# Design review: a nanobody against YhhX

The target was the bacterial putative oxidoreductase YhhX.

Target sequence, possibly a single domain: MLTIAYIGNGKSANRYHLPFSLKLKDKIKVKTIYSRTKTTAWKRIEGVHYTTDINDIYNDPEIQLVVVSTPSSLHFQIGKAVLEHGKNALIEKPFTETYQEAKELFDLAKSKGLLVQCYQNRRYNSDF

Starting nanobody, numbered sequentially rather than by an antibody scheme: QVQLQESGGGLVQAGGSLRLSCTASGRTFMILYMGWFRQAPGKDREFVAAINVISGSTDNAGSVKGRFTISRDNAKNTVYLQMNSLKPEDTAVYYCAAVSFGEDNPGEPEEYWGQGTQVTVSS

Predicted structure:
């Protein structure tokens, strides 16, 4: 079982609708979605815990991977906290504001045996 | 966007061993699971083994437990299926599968499948 949580803009989380094959469907779970303020504008996913308390993610030992889609000024701070709580991170572009911040996150992930990776949200950028 | 290429299939005597490889290529942003399925002639495709790429934990079908081992080389984006103590019943086309976030849609995991590799176990 891979248990995932989302921190930040609920748009990415609310797109979680695609069916997997029956044989892999039960191996991936979205457990918790955090946003700073309550949001009811998005389609809610059945069985997902929506919270305004980020510690519902940090302190949940079942959560293995956190998708970070906050404003970019918060990527380093939140990415660091995710890794410090022993969780892998997938962070929306831009990854961090500085090279030094990025190096610190990769070094921290390596030291803890965790993964950190960047992704791009194409709805806001044309790519190619 | 993710392409999966299997290799390592072939003909082997019962009791023998084979190692299958599956390499993911293309633009991959985060592969979540990789695994193997198989389909014997006239039968439905069935689960063989999978690895949680994030945690490294594995899951095997009961029929292959203790005989097959799935593993991953993260640096190469490759998974292996070590198949030992092969039986004629293991004869099938073996398919690699992956679940990955797409480049643009981290909330929408997508499935990817290889072309398959034939494994034939003679008695």
């Amino acid at each position: 079982m891979l248990t995932i949580a989302y921190i930040g803009n609920g748009k990415s989380a609310n797109r979680y609708h695609l069916p997997f094959s029956l044989k892999l469907k039960d191996k991936i779970k979205v457990k918790t979605i955090y946003s700073r303020t309550k949001t009811t504008a998005w389609k809610r996913i059945e069985g997902v815990h929506y919270t305004t308390d980020i510690n519902d993610i940090y302190n949940d030992p079942e959560i293995q991977l956190v998708v970070v889609s906050t404003p970019s000024s918060l990527h380093f701070q939140i990415g660091k906290a995710v890794l410090e709580h022993g969780k892998n991170a997938l962070i929306e572009k831009p990854f961090t504001e500085t090279y030094q911040e990025a190096k610190e996150l990769f070094d921290l992930a390596k030291s803890k045996g965790l993964l950190v990776q960047c992704y791009q949200n194409r709805r806001y950028n044309s790519d190619f | 966007q993710v392409q999966l290429q299997e290799s390592g299939g072939g003909l082997v005597q019962a009791g023998g061993s084979l190692r299958l490889s599956c390499t993911a290529s293309g633009r991959t942003f985060m592969i979540l699971y990789m695994g193997w399925f198989r389909q014997a002639p006239g039968k439905d495709r069935e689960f063989v083994a999978a690895i949680n790429v994030i945690s490294g934990s594995t899951d095997n079908a009961g029929s292959v437990k203790g005989r097959f081992t799935i593993s991953r080389d993260n640096a190469k984006n490759t998974v292996y299926l070590q198949m030992n103590s092969l039986k004629p019943e293991d004869t099938a086309v073996y398919y690699c599968a992956a679940v990955s976030f797409g480049e643009d849609n981290p909330g929408e995991p997508e499935e990817y499948w290889g072309q398959g590799t034939q494994v034939t176990v003679s008695s």

All structures and effects on binding were computational predictions, not measurements.

## 1. M30L + P109L

In the starting nanobody, M30 in CDR1 lay against target L65, L90 and Q117, while P109 in CDR3 rested on target Y16. The first candidate replaced both with leucine. Against the target, the M30L + P109L form was predicted to perform far better than the starting design, and it became the incumbent.

L30 now met target Y119, and L109 reached target L18 and I28. Binder G102 and E103 gained hydrogen bonds from their backbones to target Y119, binder R27 bonded to the backbone of target Q120, and binder E111 lost its bond to target S21. Replacing proline may have freed CDR3 to settle while giving it a longer nonpolar side chain, but neither substitution could be credited alone.

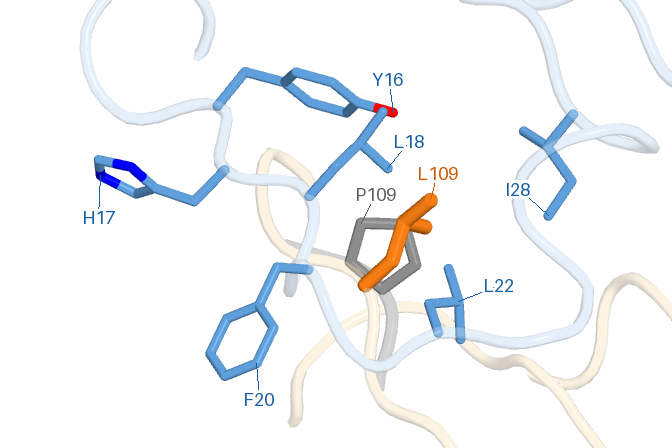
P109L, with the old side chain in gray, the new one in orange, and target residues including Y16, L18 and I28 in blue. Here and below, any dashes link polar atoms that lie close in one sampled model; the text counts only contacts that most of the models share.

## 2. L109F

The new CDR3 leucine, in contact with target L18 and I28, was enlarged to phenylalanine. If L109F was made, binding was expected to be better, so the incumbent now carried L30 and F109.

The ring kept the leucine's partners and added target I4, Y16 and V30. Binder P106 also picked up target S12, while binder Y33 left target I28. The larger side chain probably filled this hydrophobic pocket more completely.

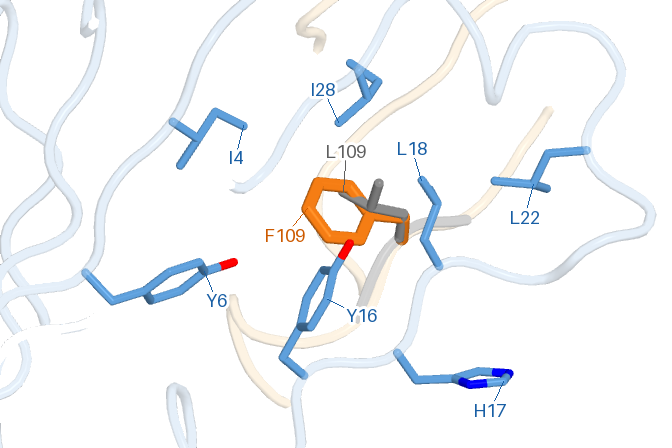
L109F among target residues including I4, Y16, L18 and I28.

## 3. R27Q + E103L

Binder R27 in CDR1 leaned on target R122. Binder E103 in CDR3 held the same arginine through packing, a salt bridge and a backbone-to-backbone hydrogen bond, and its backbone also bonded to target Y119. The computed effect of R27Q + E103L on binding was strongly unfavorable, and the incumbent stood.

The candidate could not be placed reliably on the target, leaving no new contacts to interpret. Leucine cannot form a salt bridge, which offered a plausible cause, although R27Q may have contributed.

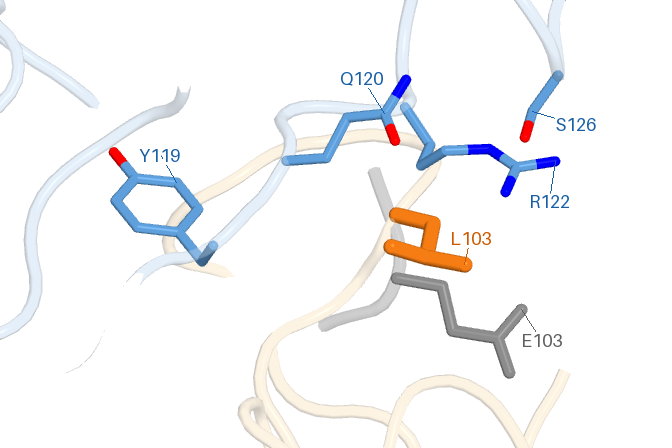
E103L with target Y119, Q120, R122 and S126.

## 4. N52E

Binder N52 in CDR2 touched target L2 and made hydrogen bonds to target Q64 and the backbone of target M1. This candidate put glutamate there. In the predictions, N52E appeared to compromise binding severely, and it was dropped.

E52 stayed against L2 and bonded to its backbone, but the bonds to M1 and Q64 were gone. Binder Y33 shifted from target M1 and L2 toward K27 and I28, and binder I54 traded target N88 for L65. The longer, charged side chain apparently disturbed the fit around the start of the target chain.

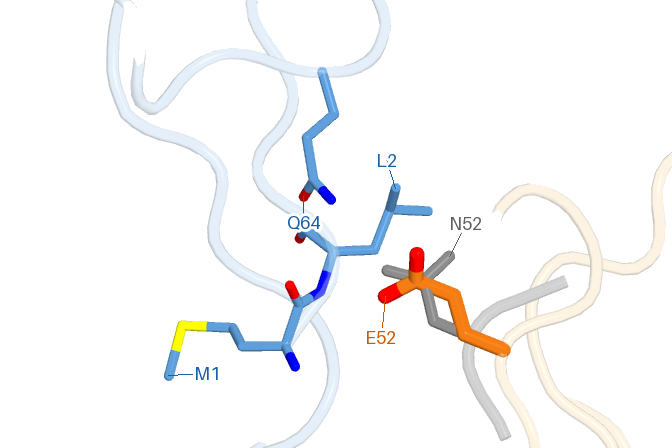
N52E beside target M1, L2 and Q64.

## 5. N52D

The same asparagine, engaged with target M1, L2 and Q64, was changed to aspartate, which has nearly the same shape. With N52D in place, predicted binding fell sharply, so N52 was retained.

D52 only grazed those residues. Binder Y33 gained contact with target I28, while binder E111 lost its packing against target K23 and its bond to the backbone of target L24. An amide can donate hydrogen bonds and a carboxylate cannot, so this result pointed to the chemistry of N52 rather than its size alone.

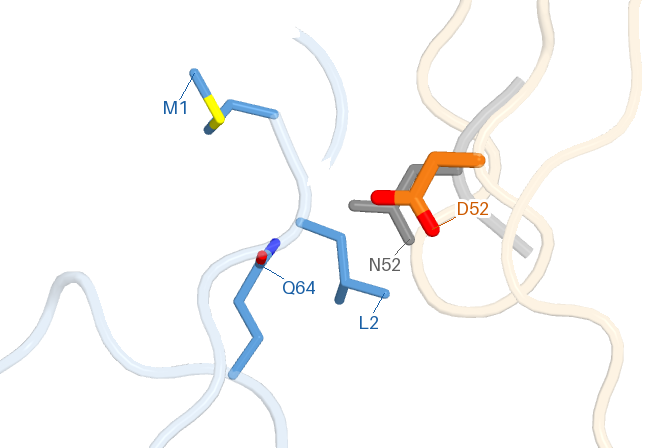
N52D with target M1, L2 and Q64.

## 6. N52Y + F101D

Tyrosine replaced binder N52, the partner of target M1, L2 and Q64. Aspartate replaced F101 in CDR3, whose ring sat against target I4, L65, V67 and L90. Against the target, the N52Y + F101D form was modelled as performing far worse than the incumbent and was discarded.

No dependable binding arrangement emerged. Putting a charge on an aliphatic patch is usually costly, and tyrosine also removed the amide at position 52, so either substitution might have been enough.

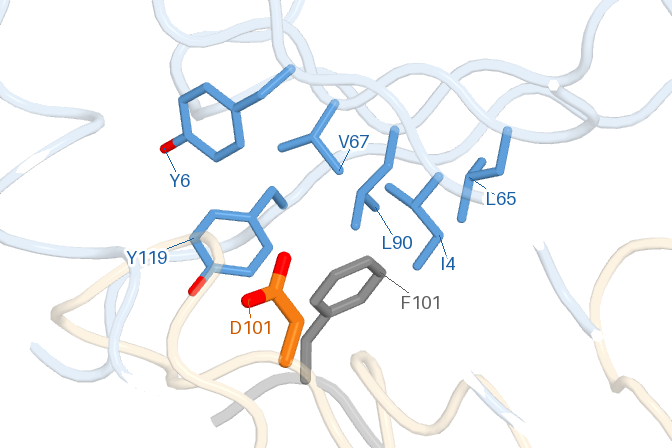
F101D with target residues including I4, L65, V67 and L90.

## 7. Y33F + N105D

Binder Y33 in CDR1 contacted target M1, L2 and K27 and formed a hydrogen bond to the M1 backbone. Binder N105 in CDR3 bonded through its own backbone to target Y119. If Y33F + N105D was made, binding was expected to be much poorer, and neither substitution was kept.

F33 preserved the ring contacts and added target I28, but had no hydroxyl to offer M1. D105 merely brushed target S12, Y119 and N121. Binder N52 also came away from target L2, and binder E103 lost its backbone bond with target R122. Lost hydrogen bonds were a likely cause, though this candidate could not separate the substitutions.

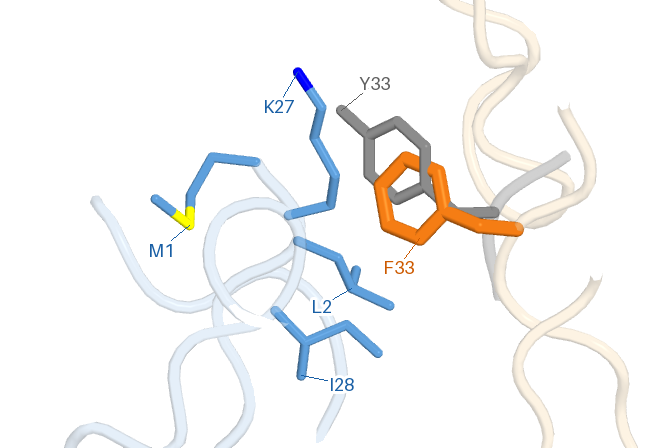
Y33F beside target M1, L2, K27 and I28.

## 8. N52V

Valine, small and nonpolar, replaced the binder asparagine that bonded to target M1 and Q64 and touched L2. By computation, N52V appeared to weaken binding greatly, and the incumbent was unchanged.

V52 kept only the L2 contact. Binder Y33 let go of M1 and L2 and met target L24, while binder I54 gained target L65 and L115. The added nonpolar contacts seemingly could not make up for the hydrogen bonds lost at binder positions 52 and 33.

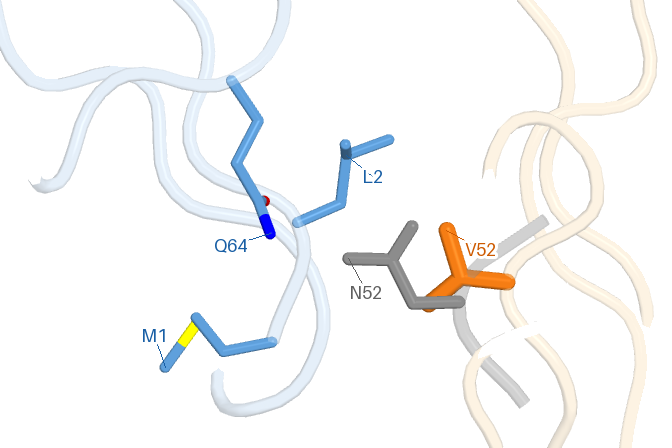
N52V next to target M1, L2 and Q64.

## 9. A50I

Binder A50 in CDR2, which made only glancing contact with target L24 and K27, became isoleucine. With A50I in place, modelled binding fell, so alanine stayed.

I50 engaged those residues no more closely. Binder Y33, however, exchanged its hold on target M1 for contact with I28 and bonds to the backbones of L2 and K27, and framework residue F37 lost target L24. The extra bulk probably displaced its neighbors without adding anything of its own.

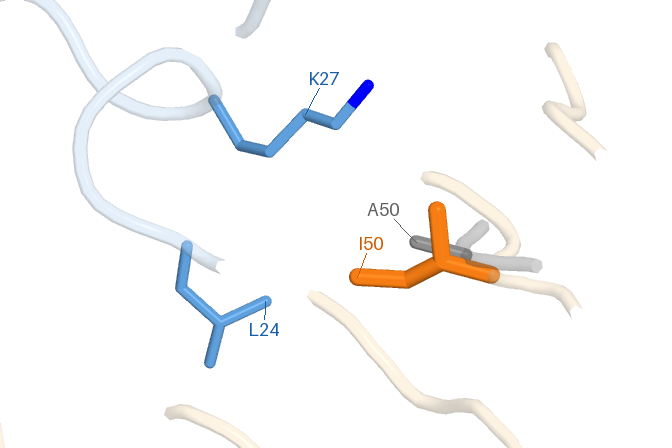
A50I with target L24 and K27.

## 10. Y33W + E103L

This candidate enlarged binder Y33, which lay against target M1, L2 and K27, and removed the charge of binder E103, which engaged target Y119 and R122. The predicted effect of Y33W + E103L on binding was highly unfavorable, and the pair was set aside.

The modelled complex was too uncertain to read. As with the earlier candidate containing E103L, loss of the salt bridge to R122 was a suspect, but a poorly fitting tryptophan could also have explained the result.

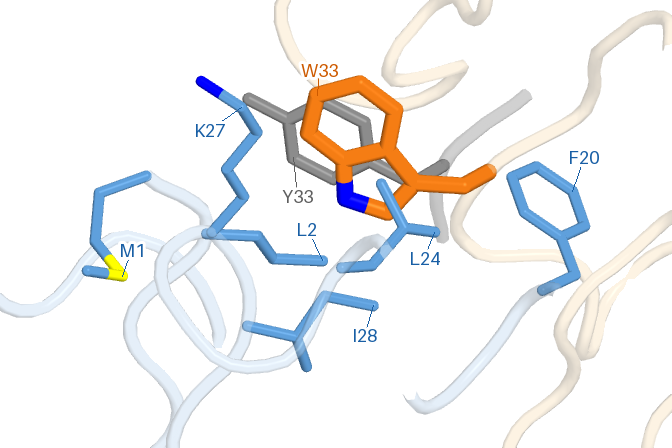
Y33W among target residues including M1, L2, K27 and I28.

## 11. Y33H + E111Y

Histidine replaced binder Y33, with its bond to the target M1 backbone. Tyrosine replaced E111 in CDR3, which lay along target L22 and K23 and bonded to the backbones of K23 and L24. Against the target, the Y33H + E111Y form was computed to perform much worse than the incumbent and was not adopted.

H33 touched target L2 and K27 and bonded to the K27 backbone instead of M1. Y111 rested on target F20, S21 and L24 without the glutamate's hydrogen bonds. Binder E108 gained target H17, but binder N52 lost target L2 and binder W113 lost target K23. Giving up the original backbone bonds at either site may have caused the decline.

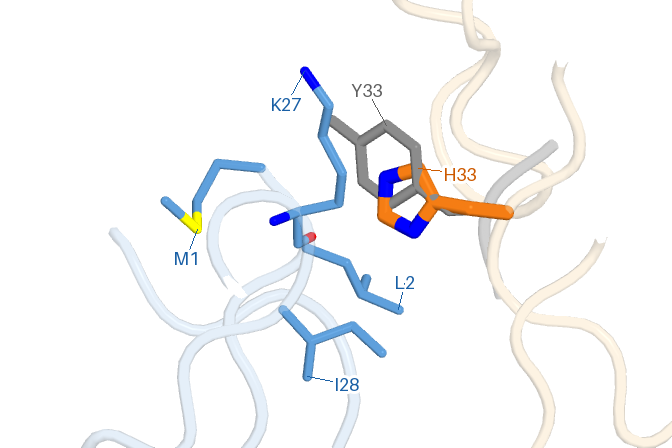
Y33H with target M1, L2, K27 and I28.

## 12. A98D

Binder A98, at the base of CDR3, scarcely reached target L24. If it was changed to aspartate, binding was predicted to be far poorer, so A98D went no further.

D98 had no consistent target partner, and the nanobody docked differently. A charge at the foot of the loop may have altered how CDR3 was presented, but the local contacts did not establish a cause.

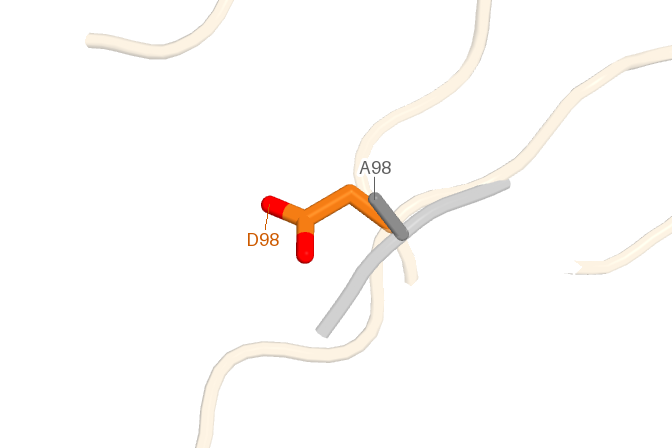
A98D, with the old binder overlaid on the new pose and no target residue near enough to draw.

## 13. Y33F

Here Y33F was made alone, removing only the hydroxyl from the binder ring that contacted target M1, L2 and K27. In the model, it appeared to compromise binding heavily, and tyrosine was retained.

F33 kept those contacts and added target I28, but lost the hydrogen bond to the M1 backbone. With no contact changes elsewhere, this was the clearest evidence that the hydroxyl mattered. Y33F could thus have accounted for the outcome of Y33F + N105D, leaving the effect of N105D unknown.

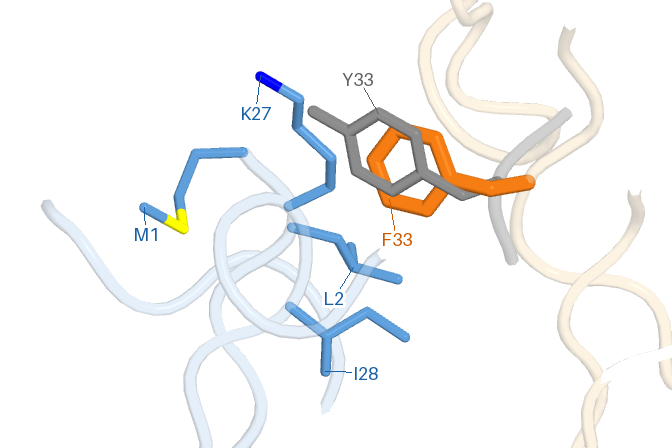
Y33F with target M1, L2, K27 and I28.

## 14. L32E + P106F

Binder L32 in CDR1 sat against target L2 and I28. Binder P106 in CDR3 touched target S12, V67, E92 and Y119, and its backbone bonded to target Y6. With L32E + P106F in place, predicted binding fell steeply, and the incumbent remained.

The nanobody adopted another pose, in which E32 met target P94 and F95 and bonded to the F95 backbone, while F106 lay on target Q117. Either a charge facing nonpolar residues or a bulky ring replacing a snug proline could have upset the original fit.

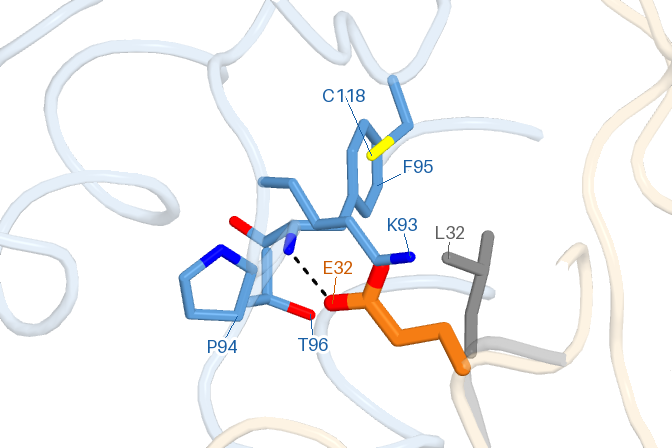
L32E near target residues including P94 and F95, with the old binder overlaid on the new pose.

## 15. A97K

Binder A97, at the start of CDR3 and in marginal contact with target L24, became lysine. The computed effect of A97K on binding was strongly unfavorable, and it was not carried forward.

K97 still hardly met L24. Binder F37 lost target K23 and L24, and binder Y33 lost its packing against target M1, although binder N105 gained target R15 and binder E108 gained target H17. The long, charged side chain probably acted indirectly, by shifting the surrounding interface.

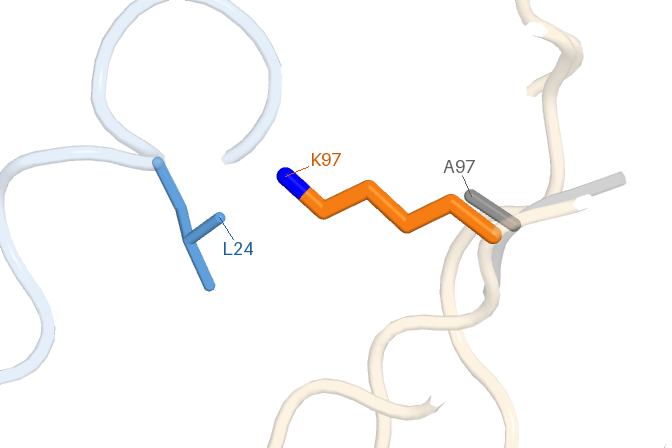
A97K with target L24.

## The resulting design

The best design was candidate 2, which differed from the start by M30L + P109F. It was predicted to bind far better than the starting nanobody, with moderate confidence in the modelled interface.

Final sequence: QVQLQESGGGLVQAGGSLRLSCTASGRTFLILYMGWFRQAPGKDREFVAAINVISGSTDNAGSVKGRFTISRDNAKNTVYLQMNSLKPEDTAVYYCAAVSFGEDNPGEFEEYWGQGTQVTVSS

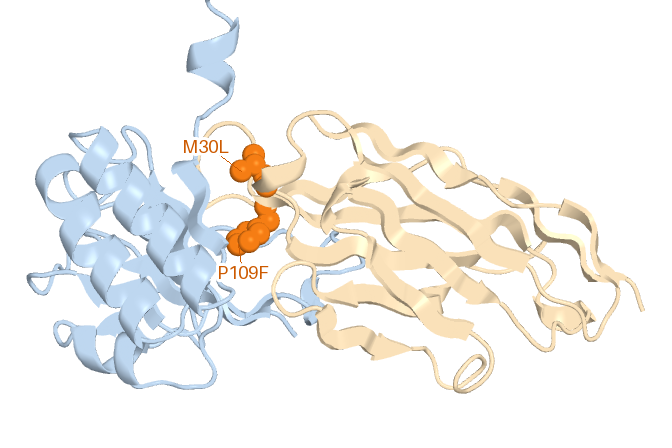
The whole final complex, with the target in pale blue, the binder in pale orange and the side chains that differ from the start as orange spheres.

## What the predictions favored

The predictions favored nonpolar side chains on the hydrophobic face of YhhX. The best-supported choice was phenylalanine at binder position 109, against target I4, Y16, L18, I28 and V30. Binder L30, L32, F101 and P106 supplied further packing, although these positions were only changed in pairs.

Around that core, they favored specific polar groups: the hydroxyl of binder Y33 and the amide of binder N52, both bonded to the target M1 backbone. Binder E103 paired with target R122, and binder E111 with the backbone of target K23 and L24. These glutamates also looked worth keeping, on the weaker evidence of paired substitutions.

The predictions disfavored trading those polar bonds for extra packing, adding bulk at binder A50, or introducing charged side chains at binder A97 or A98. Acidic residues at binder positions 32 and 101, which faced nonpolar patches, were probably best avoided as well.